The target is a cystatin-like fold lipoprotein from Bacillaceae. The site spans strands carrying Arg43, Tyr45, Gln52, Tyr68 and Lys101, loops carrying Tyr66, His81 and Met82, and a helical stretch from Leu93 to Lys95. Nothing here was measured: the structures and the effects on binding are all computed.

Target sequence: MTACGGSKYDNAIDNVIKKYKTFLSERGRDTDDDVKRDNAVIRVYNGGKYIQFAFYNDGSLNYSSYEYYEKMGNDYEEMEHMPATGEYDHLGLYKKTPDYKEVKGKETKT

The starting design, an 89-residue minibinder: MPKRKLILRVERNPPAPPRGVITDEDGNVLIKLGPQPTLADLIFEAVQFVEEVNAKLTVVEYEEIKRILLEKFGEDGKDVLEKLKKILA

Predicted starting complex, target first:
């Protein structure tokens, strides 16, 4: 479960990783030991509206691209890319400080 | 310890969204970036990665990338370029 204190985003993070694993499985890709929360860098933005993650490959970030999920009601949907810049609802993530960040399952400074 | 040196190559084929790849000096791919809606978004994604792995970055065709950021993206382009400059090899 959570290691130390947890975060209010634990369920959301676990859900998006589960959805990503399902996405990979549906495309005939194995979700091996590397596609798991304790092997990821994860950032949560805008109170949980956006979740960004990538997974390490044997000590390097080389197994995946950054994946982005957007909260749609009570669930999350995969995005093709980060939110677009320039509009209120589509401000680029580079202008935002994450509300929460973790690396390999441990909360880190944003 | 000296920071690792990584290399960013950006692929631009308008109107397709830009993509990129970051390799080490031996050509091993560390991460594929994008597609992103704009070059500014793609460069920010690159910056996030390089900062996360505590490395320095060489950008192939840097002067062209810099020119586009400054000419087409206004303050957003300047902001991203400032972040990029902090991690240049």
């Amino acid at each position: 479960m959570t290691a130390c204190g947890g975060s209010k985003y634990d369920n959301a993070i676990d859900n998006v990783i589960k959805k990503y694993k399902t996405f990979l499985s549906e495309r005939g890709r194995d979700t091996d030991d590397d596609v798991k929360r304790d092997n990821a860098v994860i950032r949560v933005y805008n109170g949980g509206k956006y979740i960004q993650f990538a997974f390490y490959n044997d000590g390097s970030l080389n197994y995946s691209s950054y994946e982005y999920y957007e909260k749609m009601g009570n669930d999350y949907e995969e995005m093709e890319h980060m939110p677009a810049t320039g509009e209120y609802d589509h401000l680029g993530l580079y202008k935002k400080t994450p509300d929460y960040k973790e690396v390999k399952g441990k909360e880190t400074k944003t | 310890m000296p920071k690792r040196k990584l290399i960013l190559r950006v692929e631009r084929n308008p109107p397709a969204p830009p993509r990129g790849v970051i390799t080490d000096e031996d050509g091993n791919v560390l991460i594929k970036l994008g597609p992103q809606p704009t070059l500014a978004d793609l460069i920010f994604e690159a910056v996030q990665f390089v900062e996360e792995v505590n490395a320095k970055l060489t950008v192939v065709e840097y002067e062209e990338i810099k020119r586009i950021l400054l000419e087409k993206f206004g303050e957003d382009g300047k902001d991203v370029l400032e972040k990029l400059k902090k991690i240049l090899a």

The binder lays its first helix across the site, flanked by its third strand, the loop after that strand and its third helix. Each mutant is built on the working design, the best so far, and compared with it. Swaps always refer to binder residues.

The first mutant, p.Asp41Thr, replaces a first-helix aspartate that rests against target Met82. The prediction gives reason to expect stronger binding, and it becomes the working design. Thr41 lies against target Leu91 instead, and binder Val29 meets target Tyr63, while contacts with target Met82, Leu61 and Tyr94 are lost elsewhere. An uncharged side chain may suit these nonpolar neighbours, at least in this version of the binder.

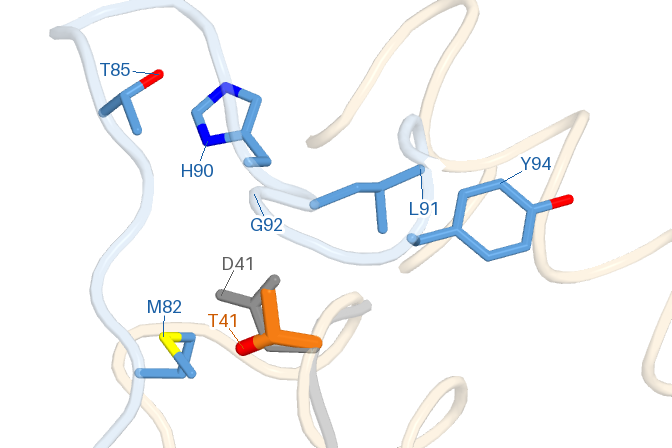
The p.Asp41Thr swap, with the old side chain gray, the new one orange and target residues, including Met82, Leu91 and Tyr94, blue. In every panel, a dashed line is a polar contact in that particular model; the text counts only contacts that most of the models share.

In the third helix, p.Asp76Gln changes an aspartate that touches target Leu91 and forms a salt bridge with Lys95, but sits near the like charge of Asp89. The swap is predicted to be neutral for binding and is not kept. Gln76 and binder Val80 both settle against target Tyr94. Relief from repulsion and fresh packing may just offset the lost salt bridge.

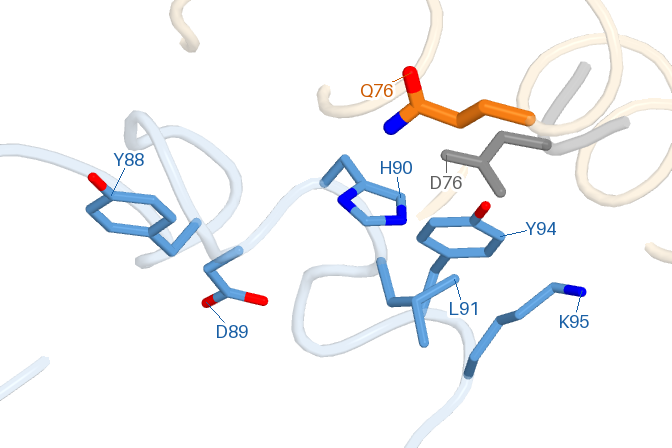
The p.Asp76Gln swap beside target Asp89, Leu91, Tyr94 and Lys95.

The next mutant combines p.Phe44Val, p.Glu52Leu and p.Asp76Ser. In the first helix, Phe44 covers target Leu93 and Tyr94, and Glu52 pairs with target Arg43 and Lys101; Asp76 pairs with target Lys95. By the model's reckoning, this is a far weaker binder than the working design. It cannot be placed reliably on the target. Losing an aromatic ring and salt bridges is plausibly costly, but no single swap can be blamed.

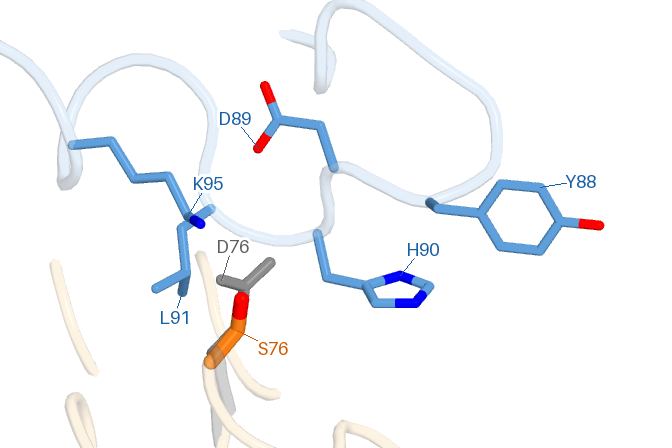
The p.Asp76Ser swap, overlaid on the earlier design's pose, near target Asp89, Leu91 and Lys95.

With p.Phe49Met, a flexible chain replaces a first-helix ring that leans on target Leu61 and Tyr66. This probably impairs binding severely, according to the prediction. Met49 retains only Tyr66, and binder Val29 and Ile31 lose their hold on target Tyr63 and Tyr66. The ring may organize a hydrophobic cluster shared by the binder's helix and strand.

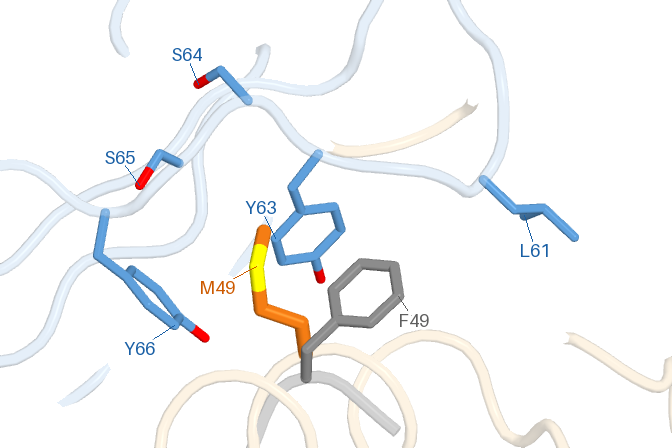
The p.Phe49Met swap facing target Leu61, Tyr63 and Tyr66.

On the third strand, p.Lys32Asn alters a lysine that only grazes target Ser64 and Ser65. It would seem to leave computed affinity much lower. Asn32 still brushes Ser65, while binder Val29 leaves target Tyr63 and binder Pro37 reaches target Ala84. These small shifts do not explain so large a drop.

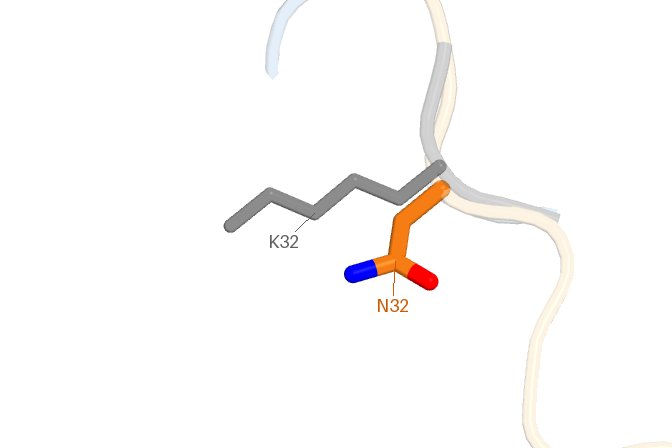
The p.Lys32Asn swap, with no target residue near enough to be drawn.

The swap p.Glu52Asp shortens the acid that touches target Val41 and bridges to Arg43 and Lys101. The result is a predicted gain in affinity, and the swap is carried forward. Asp52 keeps Val41 and Arg43, trading the Lys101 bridge for a hydrogen bond to target Tyr66, which also bonds to the backbone of binder Gln48. The shorter acid may let the helix sit more snugly while preserving its charge.

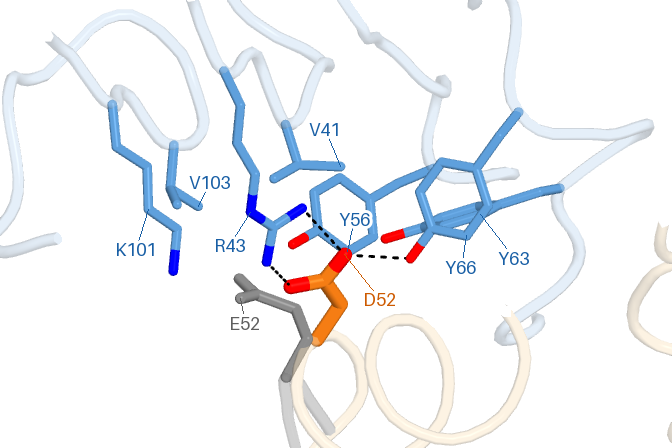
The p.Glu52Asp swap among target Val41, Arg43, Tyr66 and Lys101.

Back on the third strand, p.Leu30Ile reshapes a leucine in faint contact with target Leu61, Asn62 and Tyr63. Binding is expected to be neither stronger nor weaker, so leucine stays. Ile30 merely skims Tyr63, suggesting that neither hydrophobic shape finds much to grip.

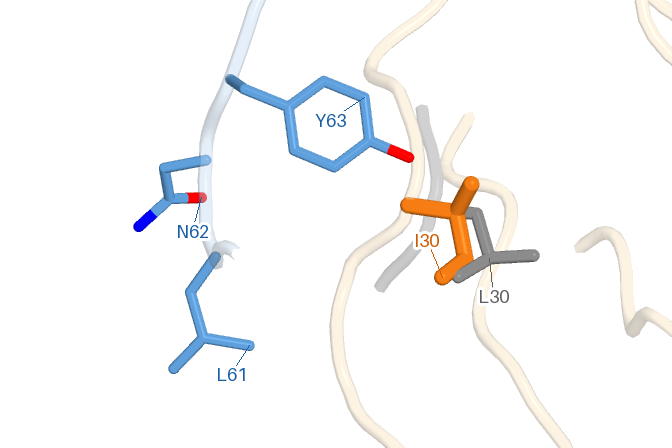
The p.Leu30Ile swap next to target Leu61, Asn62 and Tyr63.

The mutant p.Leu30Ser puts a small polar residue in place of that same loosely engaged leucine. It is modelled as favorable for binding and becomes the working design. Ser30 hydrogen-bonds to target Asn62, and its backbone bonds to that of target Tyr63; binder Arg4 also bonds to Asn62. A small hydroxyl side chain likely lets the strand draw close enough to pair with this target loop.

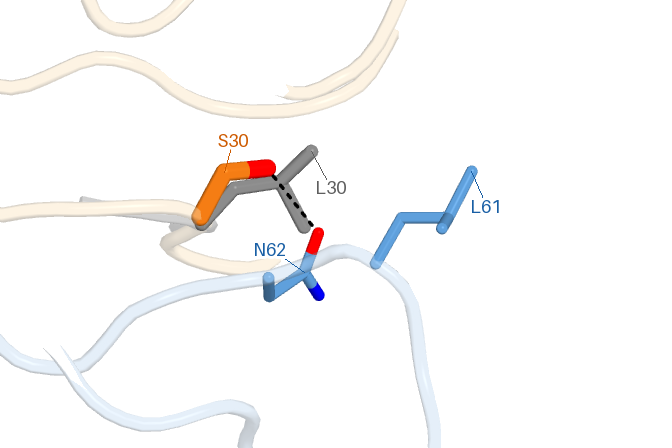
The p.Leu30Ser swap next to target Leu61 and Asn62.

Next, p.Asp52Asn removes the charge from a residue that now bridges to target Arg43, touches Tyr63 and hydrogen-bonds to Tyr66. The model rates this mutant a much weaker binder, and it finds no dependable arrangement for the complex. Since asparagine is nearly the same shape as aspartate, the charge facing Arg43 is the likely missing ingredient.

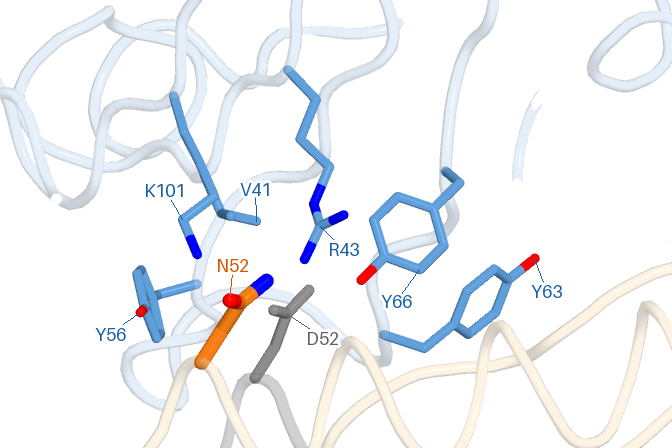
The p.Asp52Asn swap among target Arg43, Tyr63, Tyr66 and Lys101.

In the loop before the first helix, p.Pro37Asn replaces a proline resting on target His81. It probably makes no difference to modelled binding and is set aside. Asn37 rests on the same histidine, and binder Gln36 picks up target Met82. The contact apparently does not need proline's rigid ring.

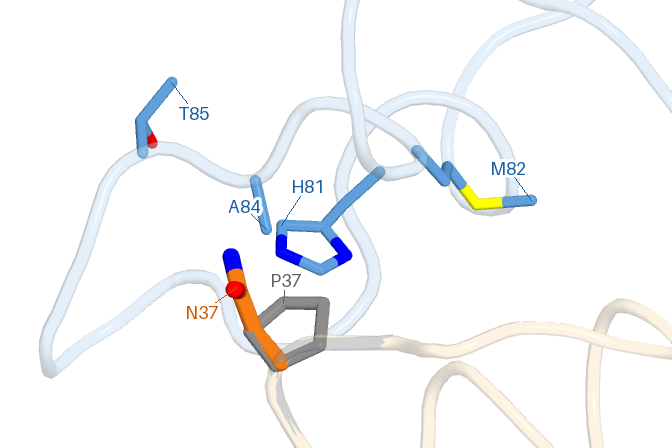
The p.Pro37Asn swap near target His81, Met82 and Ala84.

The first-helix swap p.Gln48Tyr enlarges a residue that lies along target Arg43 and hydrogen-bonds to Gln52. Predicted affinity appears to end up lower. Tyr48 presses on target Arg43, Gln52 and Tyr66, and bonds to Tyr45 and, through its backbone, Tyr66, but the hydrogen bond to Gln52 is gone. More contact need not mean a better fit: the stiff ring may crowd this spot.

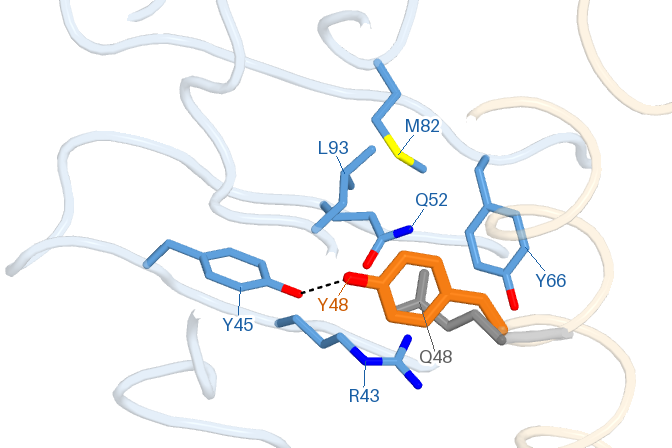
The p.Gln48Tyr swap among target Arg43, Tyr45, Gln52 and Tyr66.

With p.Asp52Met, a nonpolar chain replaces the acid held by target Arg43 and Tyr66. A large loss of affinity is predicted, and the binder's position becomes uncertain. Methionine presumably cannot make up for the salt bridge and hydrogen bond.

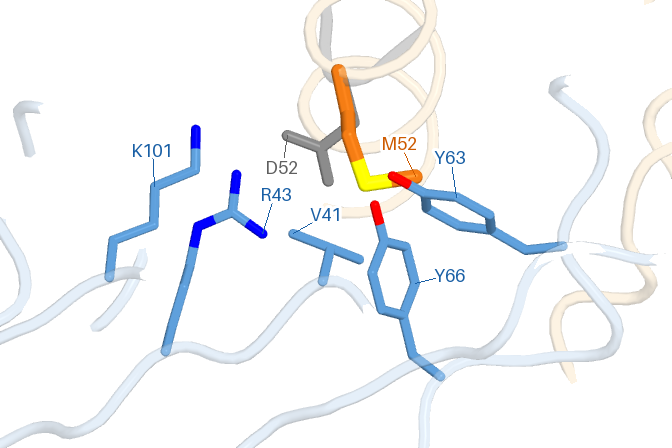
The p.Asp52Met swap, overlaid on the earlier design's pose, near target Arg43, Tyr63 and Tyr66.

The mutant p.Phe44Tyr adds a hydroxyl to the ring lying against target Tyr94. There is reason to expect unchanged binding, and phenylalanine is retained. Tyr44 touches target Leu91 and Tyr94 and hydrogen-bonds to the latter's backbone. That bond may only repay the cost of taking the hydroxyl out of water.

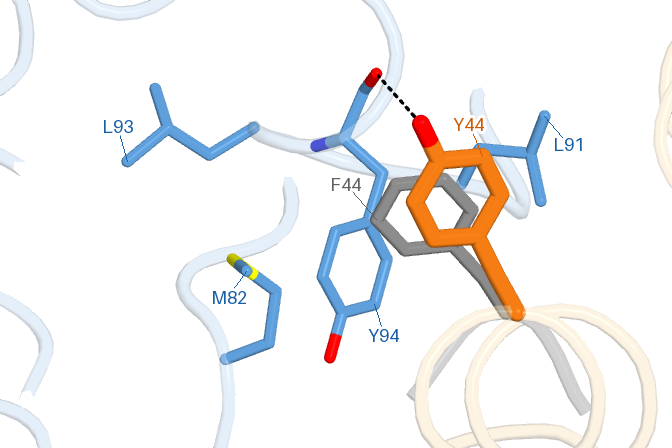
The p.Phe44Tyr swap beside target Leu91, Leu93 and Tyr94.

The swap p.Gln48Met exchanges the glutamine that meets target Arg43 and Gln52 for a nonpolar residue of similar length. It is computed to be neutral for binding and is not adopted. Met48 fits against target Arg43, Gln52 and Tyr66 without hydrogen bonds. Packing can apparently stand in for the polar contact when the side chain is slimmer and more pliable than tyrosine.

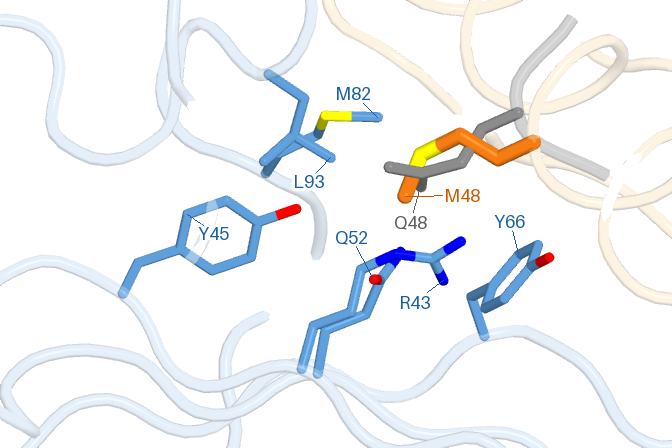
The p.Gln48Met swap among target Arg43, Gln52 and Tyr66.

In p.Asp52Trp, the largest side chain takes the aspartate's place beside target Arg43, Tyr63 and Tyr66. By the model's reckoning, the mutant binds far more weakly. No trustworthy complex emerges, likely because the charge is missing, with bulk perhaps adding to the problem.

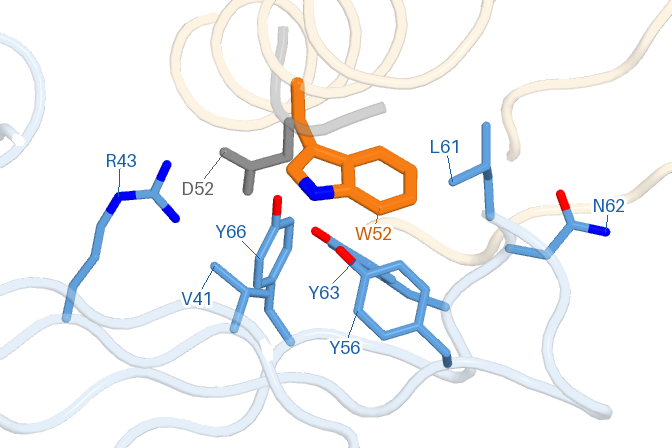
The p.Asp52Trp swap, overlaid on the earlier design's pose, near target Arg43, Tyr63 and Tyr66.

Another mutant joins p.Phe44Arg, p.Glu45Asp and p.Asp52Ser along the first helix. Phe44 touches target Tyr94, Glu45 lies on target Tyr66 and bonds to Tyr68, and Asp52 pairs with target Arg43. In the prediction, the combination greatly impairs binding and leaves the docking unresolved. Losing the acid at position 52 could suffice, so little can be concluded about the other swaps.

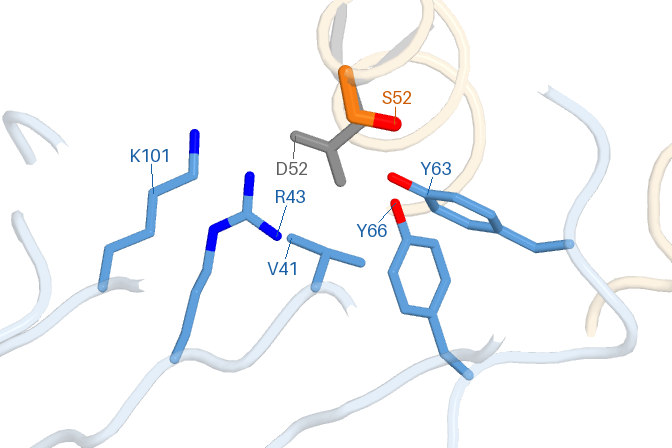
The p.Asp52Ser swap, overlaid on the earlier design's pose, near target Arg43, Tyr66 and Lys101.

The swap p.Asp52Phe sets an aromatic ring where the aspartate meets target Arg43, Tyr63 and Tyr66. It would seem to leave modelled affinity far lower, with no clear placement of the binder. Nearby tyrosines evidently do not make a ring a substitute for the acid.

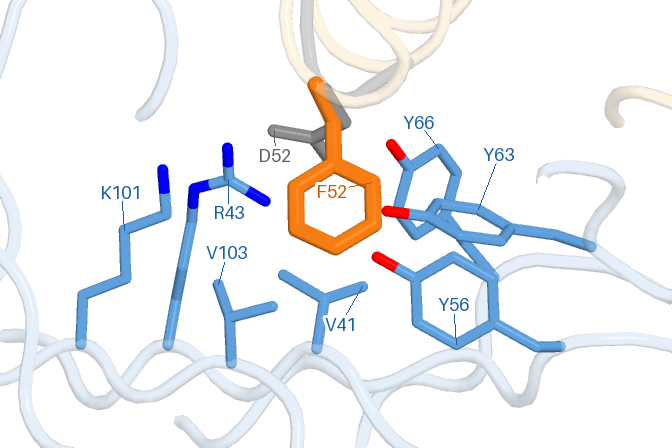
The p.Asp52Phe swap, overlaid on the earlier design's pose, near target Arg43, Tyr63 and Tyr66.

The mutant carrying p.Pro37Asn, p.Thr41Asp and p.Asp76Gln changes the proline on target His81, the threonine now on target Met82, and the aspartate near target Asp89 and Lys95. It yields a predicted affinity gain and becomes the working design. Asn37 and Asp41 keep those partners, and Gln76 moves onto target Tyr94. Binder Pro17 and Pro35 gather around target His81, Pro35 adding a backbone hydrogen bond, while binder Arg4 loses its bond to target Asn62. Closer wrapping of His81 may explain the gain, but no swap earns the credit alone. Those at 37 and 76 were each neutral before, and that at 41 undoes an earlier improvement, so their effects seem to depend on context.

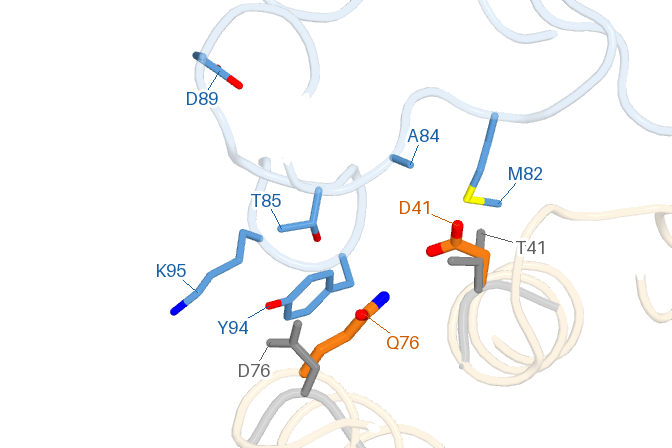
The p.Asp76Gln and p.Thr41Asp swaps with target Met82, Asp89, Tyr94 and Lys95.

This mutant is the best design overall and is predicted to bind far better than the start. It carries p.Leu30Ser, p.Pro37Asn, p.Glu52Asp and p.Asp76Gln, with position 41 back to aspartate, and its interface is modelled with confidence.

Final sequence: MPKRKLILRVERNPPAPPRGVITDEDGNVSIKLGPQNTLADLIFEAVQFVEDVNAKLTVVEYEEIKRILLEKFGEQGKDVLEKLKKILA

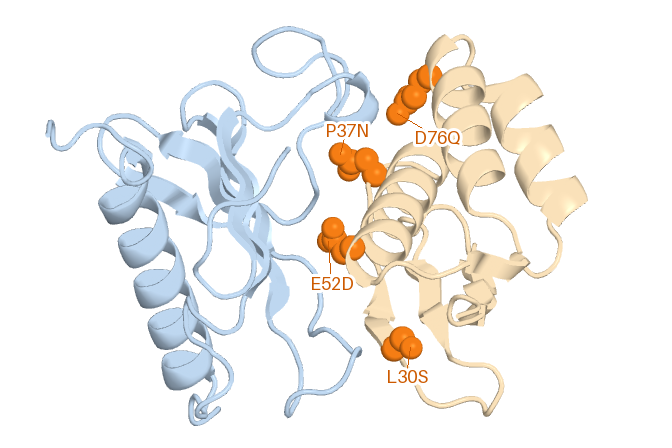
The final complex, with the target pale blue, the binder pale orange and side chains that differ from the start as orange spheres.

Above all, the predictions favor an acid at binder position 52, preferably aspartate, which in the final design pairs with target Arg43 and Lys101 and bonds to Tyr66. Along the same helix they favor phenylalanine at 49 against target Tyr63 and Tyr66, phenylalanine or tyrosine at 44 against target Tyr94, and a slender glutamine or methionine at 48. Binder Glu45 bonds to target Tyr68, though it is never varied alone.

At the edges, they favor a small polar serine at 30 to pair with target Asn62 and Tyr63, and binder Asn37, Asp41 and Gln76 as a set, facing target His81, Met82 and Tyr94. They argue against an uncharged residue at 52, methionine at 49, tyrosine at 48, and asparagine in place of binder Lys32, however slight that lysine's contact appears.